# Editing a minibinder against a Rhizophagus lipid transfer protein

The surface we are covering is a patch of strand flanked by loops, where aromatic and aliphatic side chains lie among charged ones. It belongs to a phosphatidylglycerol/phosphatidylinositol transfer protein from Rhizophagus, and our binder is a helical protein of 85 residues.

Here is the target: MNRTSIFIILIFVSFATSNPTPLKRQDQLNGFTQCKGSFANSITLLSYTPNPVVTGQNVTSHLAGTATEIIKQGTTIVYTAYFKDEPTKEAFQHKQDFCEVYVKQSGSECPVKKGDYSFTASWLVEKHPDEPKNLVVEYYFNISVFDSDGKTLSCINGPTKISYS

And here is the starting binder: SKKREKKVKEMAKKLGFKDAKELKEATKKAGGDVFGIFEFFLDSAGDKDLSVEELIKILFWPIKEYFPKNPELQKLLEELKKRAK

Co-folded model of the target and the binder:
Amino acid sequence: MNRTSIFIILIFVSFATSNPTPLKRQDQLNGFTQCKGSFANSITLLSYTPNPVVTGQNVTSHLAGTATEIIKQGTTIVYTAYFKDEPTKEAFQHKQDFCEVYVKQSGSECPVKKGDYSFTASWLVEKHPDEPKNLVVEYYFNISVFDSDGKTLSCINGPTKISYS
Amino acid sequence: SKKREKKVKEMAKKLGFKDAKELKEATKKAGGDVFGIFEFFLDSAGDKDLSVEELIKILFWPIKEYFPKNPELQKLLEELKKRAK
Repeated sequence: MNRTSIFIILIFVSFATSNPTPLKRQDQLNGFTQCKGSFANSITLLSYTPNPVVTGQNVTSHLAGTATEIIKQGTTIVYTAYFKDEPTKEAFQHKQDFCEVYVKQSGSECPVKKGDYSFTASWLVEKHPDEPKNLVVEYYFNISVFDSDGKTLSCINGPTKISYS
Repeated sequence: SKKREKKVKEMAKKLGFKDAKELKEATKKAGGDVFGIFEFFLDSAGDKDLSVEELIKILFWPIKEYFPKNPELQKLLEELKKRAK
């Protein structure tokens, strides 16, 4: 990070440019990382707007990656949110039919052939009448894609903020 | 912060407890780590000035959403809702 000038970095010095070594400044996964393990497919791009995600508003999510196994009808994508300070404690979960929500909304259909894929989905983020107001909460998310037999095709995890307005 | 601690104490008193510690123990006895989640949301709020009413929402939300199948916590929630009116 960081701020400042000199470091080590840079560590050094001058002043024209604050340019520390960015860890993945062009990070296509928006701060997410691959889950441990080996998966037949990959998610190599995750981009969503608005960011933070806002309850009661639509979110538009762009997922792209590579498939070495076809993406069949019945494939699901599952978002599991964890409390950041207790990463094994689930806060909530949202499940979607991947073919209906991502593939079909993108003008394509399952089965999705092997190779590179890129899909965009939009959906209304649920707003509960009793939820907190005027609060932005950062959760730790797992995003997993499962085939119809329950096999994990791909998996990423990372931080996501939700705005309760 | 001391301002927030005072407001949390005011919330606890409105709900029928001496202080936040007594309220925390009541939720633990009913079988849930309600205050862990409550404090998580308070940390997310940073330095924001939260009213007693907003604090009550942040306390009640975890009980409703994360412990829906715990009958002791749901009974406690209904009692606390009456005291909050």

On the binder's helix 3, I37, F40, F41 and S44 cover a patch around target F83 and V137. On helix 4, I58, W61 and K64 meet the target loop running from H128 to P132, while Y66 touches F83 and A91.

Every structure and outcome you will meet is computed, and none is measured. Each mutant is built from, and compared with, the best design so far, which I call the incumbent. Edits always refer to the binder.

## I37V and D43L

We begin on helix 3, where I37 rests against target F83 and D43 sits near the like charge of target D85. This mutant is predicted to be severely damaging, and it has no reliable placement on the target. Removing a repulsion sounds attractive, but perhaps the shorter valine covers F83 poorly, or leucine is unsuited to that polar edge.

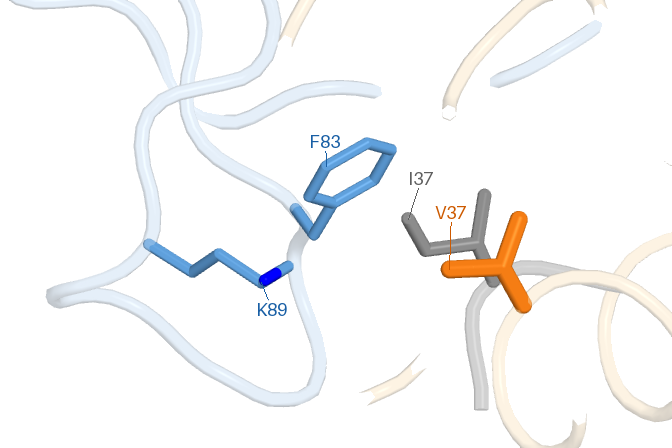
I37V overlaid on the earlier pose near target F83 and K89, with the old side chain gray, the new one orange and target residues blue. In every panel, a dashed line is a polar contact in that particular model; some don't hold up in repeat predictions, and the text doesn't count them.

## I37Y and S44F

Now two aromatics replace I37, beside target F83, and S44, beside target V137. The pair is predicted to be very damaging. No trustworthy pose emerges, and my inference is that at least one ring is too bulky for its place.

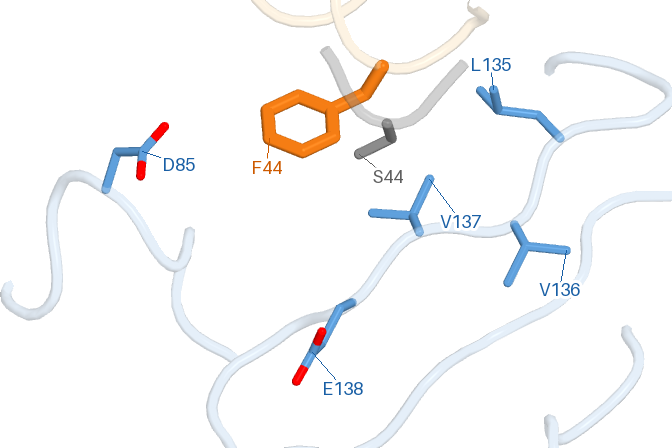
S44F overlaid on the earlier pose, with target D85 and L135 through E138.

## G36E, I63A and L73M

These positions lie on helices 3, 4 and 5, and none makes lasting contact with the target. Together the edits are predicted to be advantageous, so all three go forward in a new incumbent.

The new residues also stay clear of the target. Elsewhere, though, binder D33 reaches target K89, E54 hydrogen-bonds to target N134, and K57 to the backbone of target P129. The helices may settle differently, but the contacts cannot tell us which edit matters.

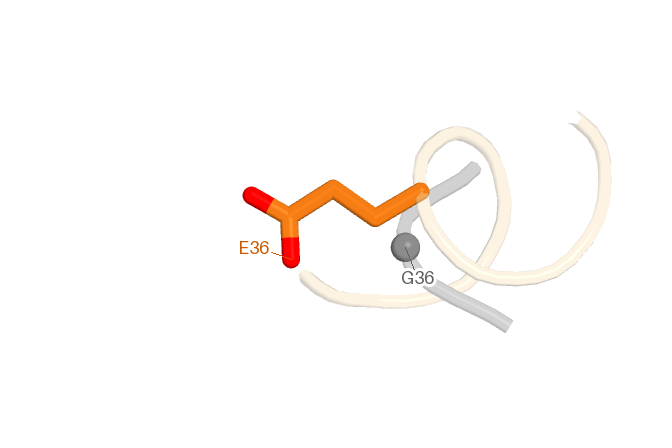
G36E in an overlay of the two binders, with no target residue near enough to draw.

## W61F and Y66K

On helix 4, W61 lies across target H128, D130, E131 and P132, while Y66 now only grazes target K89 and E90. Changing both is predicted to be highly damaging.

F61 keeps most of that loop and reaches target Y164, but loses H128; K66 finds no partner. Binder K48 and E54 let go of target N134, and binder K57 approaches the like charge of target K133. Losing aromatic surface may unsettle this helix.

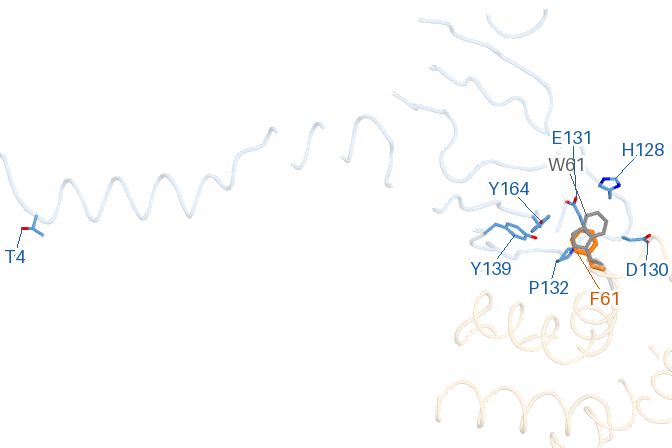
W61F beside target H128, D130, E131, P132, Y139 and Y164.

## E5K, K24E and P62L

Two charge reversals on helices 1 and 2, away from the target, accompany an edit to P62, which touches target F83 from helix 4. The combination is predicted to do heavy damage.

None of the new residues holds a target contact. Binder W61 trades target H128 for Y164, and the hydrogen bonds from binder E54 and K57 disappear. The charge swaps could be disturbing the binder itself, though we cannot separate them from P62L.

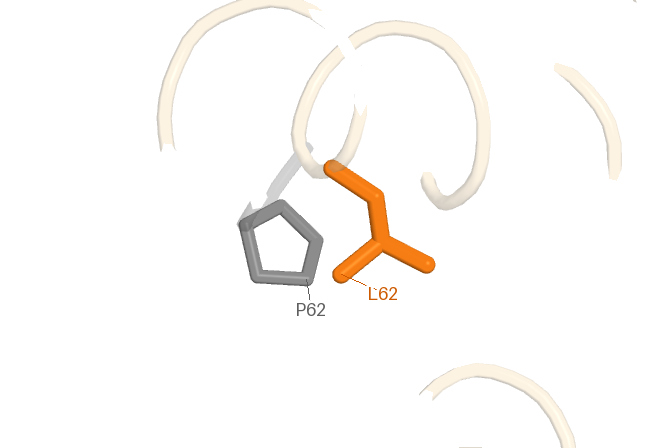
P62L in an overlay of the two binders, with no target residue within drawing range.

## F40Y and S44T

Binder F40 nestles among target F83, V137 and Y139, and S44 touches V137. These conservative edits are predicted to be damaging, though less so than the earlier losses.

Y40 moves to target D85 and hydrogen-bonds to the E138 backbone, while T44 shifts to L135. Binder W61 gains a hydrogen bond to target Y139, but binder D33 loses its salt bridge with target K89 and nears the like charge of E86. The new hydrogen bonds apparently do not repay the lost hydrophobic packing.

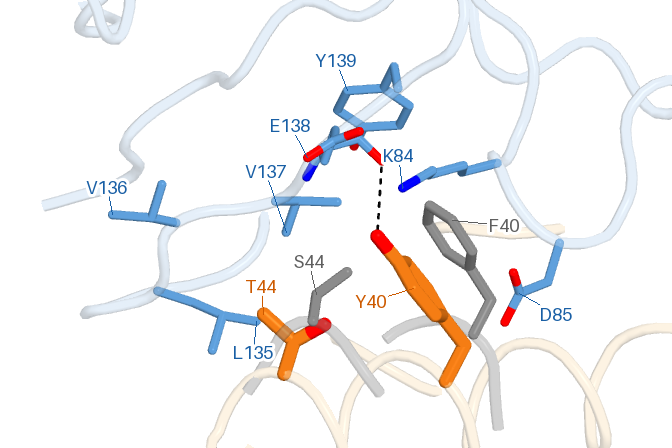
F40Y and S44T with target K84, D85 and L135 through Y139.

## I58Q and E65L

Back on helix 4, I58 leans on target P132, and E65 has no regular partner. Here the prediction is strongly damaging, with no dependable docking. A proline ring offers a nonpolar face, which glutamine probably suits less well than isoleucine, though E65L may share the blame.

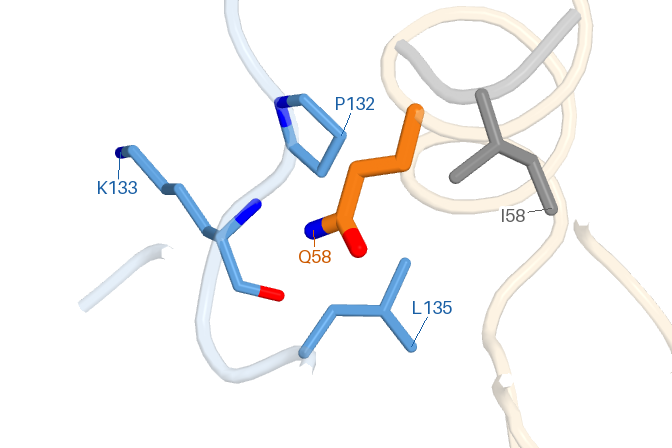
I58Q next to target P132, K133 and L135.

## I37V, A45E and E53D

In the incumbent, I37 touches target F83 and K89, A45 brushes target L135, and E53 skims target K133. This trio is predicted to be severely damaging, and its position on the target is uncertain. Both mutants carrying I37V have now fared badly, which casts suspicion on it, but placing a glutamate beside the greasy L135 could also be costly.

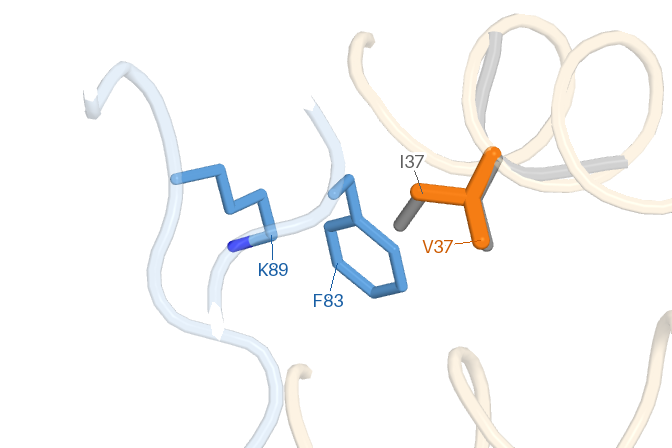
I37V overlaid on the earlier pose, alongside target F83 and K89.

## F40R and K57W

Binder F40 contacts target F83, V137 and Y139, and K57 hydrogen-bonds to the backbone of target P129. Replacing them is predicted to be deeply damaging. We get no credible pose, plausibly because arginine brings charge to a hydrophobic patch while tryptophan cannot reproduce lysine's flexible reach.

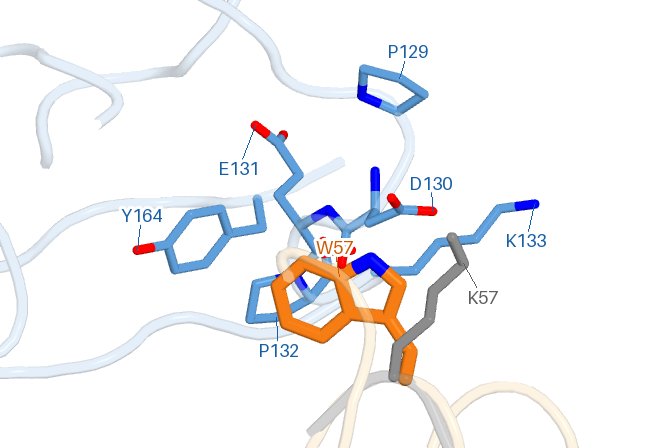
K57W overlaid on the earlier pose, with target P129 through K133 and Y164.

## F41Y and E53Q

Binder F41 sits amid target F83, P132, L135 and V137, whereas E53 only skims target K133. These edits are predicted to be tolerated, with essentially no change, so the incumbent stays.

Y41 keeps the same neighbors and adds a hydrogen bond to target Y139. Q53 makes no contact, and binder P62 leaves target F83. Preserving the ring probably preserves the packing, with room left for a hydroxyl.

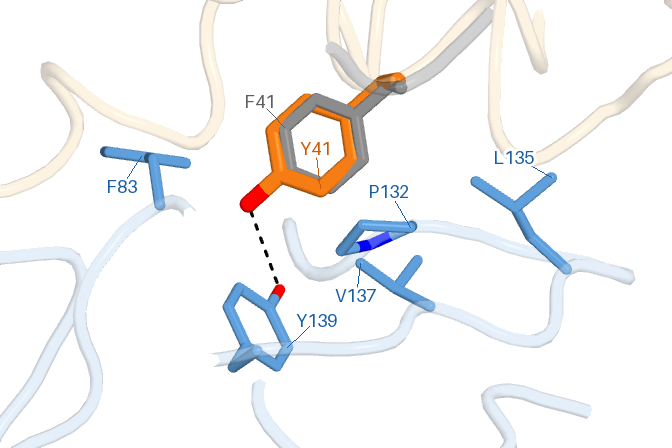
F41Y among target F83, P132, L135, V137 and Y139.

## P62L and P68S

Both edits remove prolines: P62 touches target F83, and P68, in the loop after helix 4, has no stable target contact. This mutant is predicted to be strongly advantageous and becomes the incumbent, carrying both edits forward.

Neither new residue holds on to the target, yet the pose shifts. Binder F40 gains target K89, F41 gains target Y164, and S44 hydrogen-bonds to the target K84 backbone. In exchange, F40 and S44 leave V137, and binder D33 leaves K89.

Proline constrains a backbone, so these edits may let the binder reseat itself. But remember that P62L also appeared in a damaging mutant; the benefit could come from P68S or from the pairing.

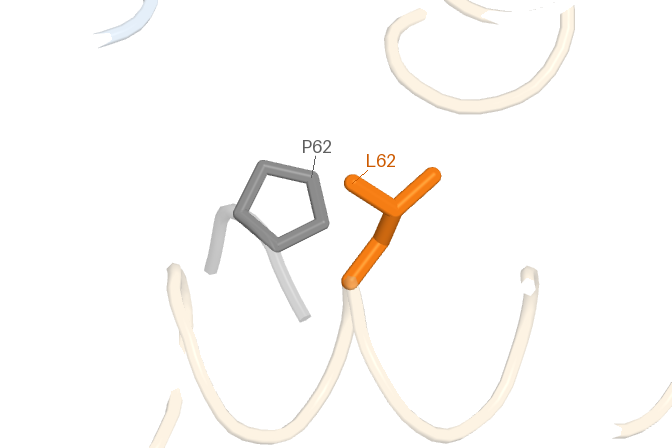
P62L with the two binders superimposed and no target residue close enough to show.

## S44V, L50M and I58H

Binder S44 now bonds to the target K84 backbone and also makes a backbone-to-backbone hydrogen bond with target E138. L50, in a loop, grazes target L135, and I58 rests on target P132. The three edits are predicted to be very damaging, leaving the binding mode unresolved. Valine lacks serine's hydroxyl and histidine is more polar than isoleucine; either could matter.

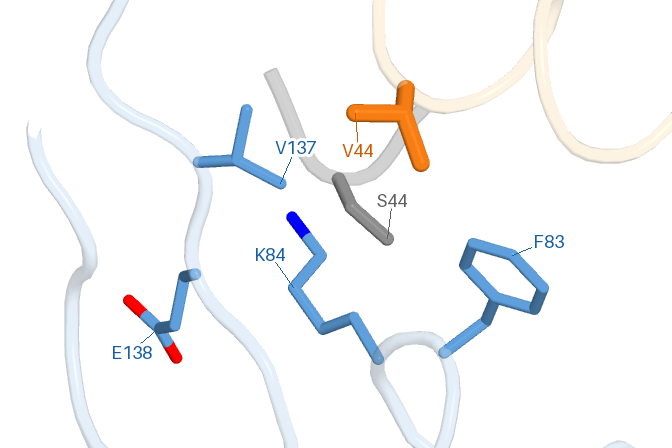
S44V overlaid on the earlier pose, near target F83, K84, V137 and E138.

## I37D, F40K and W61F

Binder I37 and F40 both lie against target F83 and K89, while W61 spans target D130 through P132 and Y164. Severe damage is predicted, and no convincing complex forms. Putting two charges beside F83 is a likely cause, and the smaller ring at 61 may add to it.

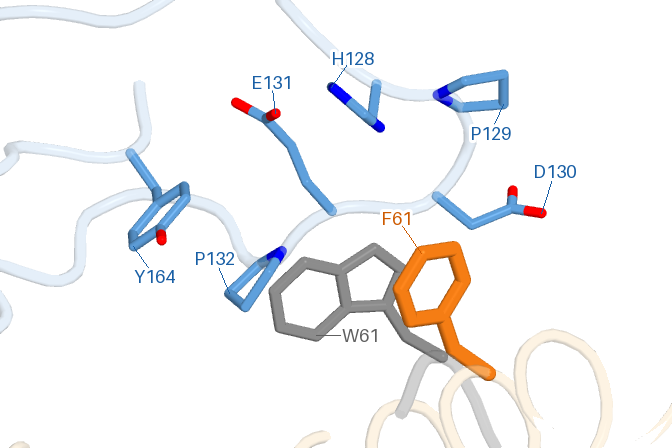
W61F overlaid on the earlier pose, with target H128 through P132 and Y164.

## F40L, A45L and Y66H

Here F40 touches target F83 and K89, A45 touches target L135, and Y66 both contacts target A91 and hydrogen-bonds to its backbone. The mutant is predicted to be highly damaging.

Each replacement keeps those partners, and L40 adds target E86. However, binder F41 loses target L135 and Y164, and S44 loses its bond to target K84. Perhaps the larger residue at 45, or the missing ring at 40, displaces helix 3.

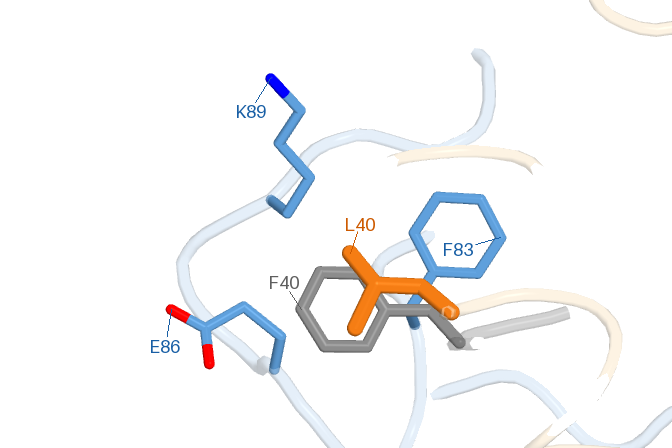
F40L beside target F83, E86 and K89.

## F40W, F41V and D43W

On helix 3, F40 meets target F83 and K89; F41 meets target F83, P132, L135, V137 and Y164; and D43 makes a backbone hydrogen bond with target K84. This set is predicted to be greatly damaging.

The pose moves, and none of the replacements keeps a target contact. Binder S44 loses its hydrogen bonds and A45 leaves target L135. Shrinking the central ring while enlarging its neighbors probably spoils the fit.

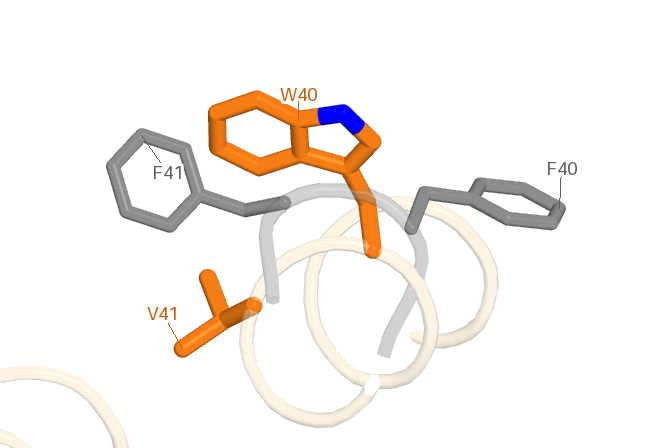
F40W and F41V in an overlay of the two binders, with no target residue near enough to draw.

## F41A, S44R and A45Q

Binder F41 occupies the hydrophobic cluster around target F83, S44 bonds to target K84 and E138, and A45 adjoins target L135. These edits are predicted to be severely damaging, with no reliable pose. Alanine likely leaves a gap, while arginine and glutamine may crowd places that held small residues.

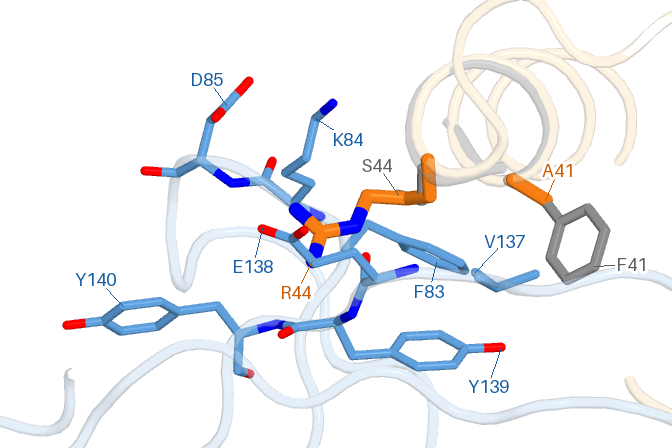
F41A and S44R overlaid on the earlier pose, with target F83 through D85 and V137 through Y140.

## What this target wants

The best design carries G36E, P62L, I63A, P68S and L73M. It is predicted to be strongly advantageous over the start, with a confidently modelled interface.

Its sequence is: SKKREKKVKEMAKKLGFKDAKELKEATKKAGGDVFEIFEFFLDSAGDKDLSVEELIKILFWLAKEYFSKNPEMQKLLEELKKRAK

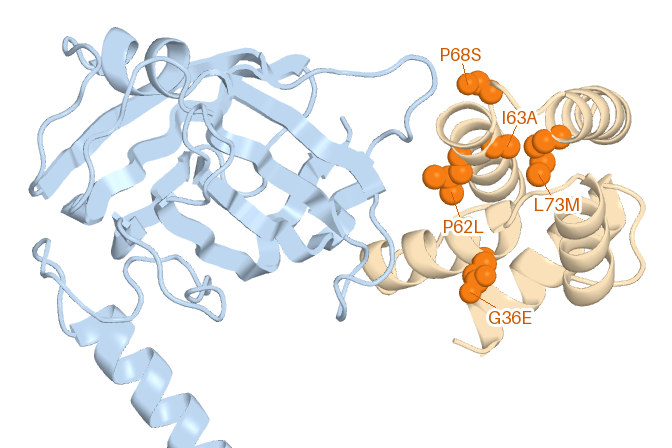
The final complex, with the target pale blue, the binder pale orange and side chains that differ from the start as orange spheres.

Every mutant combines edits, so the preferences at single positions are inferences. The predictions favor a hydrophobic face on helix 3: I37 and F40 against target F83 and K89, and phenylalanine or possibly tyrosine at 41, reaching toward target P132, L135 and V137. They favor small residues alongside, with S44 bonding to the target backbone and A45 next to L135.

On helix 4, they favor nonpolar I58 on target P132, the broad ring of W61 over that loop, and Y66 at target A91. Polar contacts complete the rim: binder K48 with the target N134 backbone, K64 with target D130, and E65 with target H128.

The predictions argue against charges at 37 and 40, smaller rings or no ring at 41 and 61, bulk at 44 and 45, and polar residues at 58. Both gains come from edits whose new side chains have no lasting target contact, so the predictions favor keeping the contact face intact and adjusting the scaffold that presents it.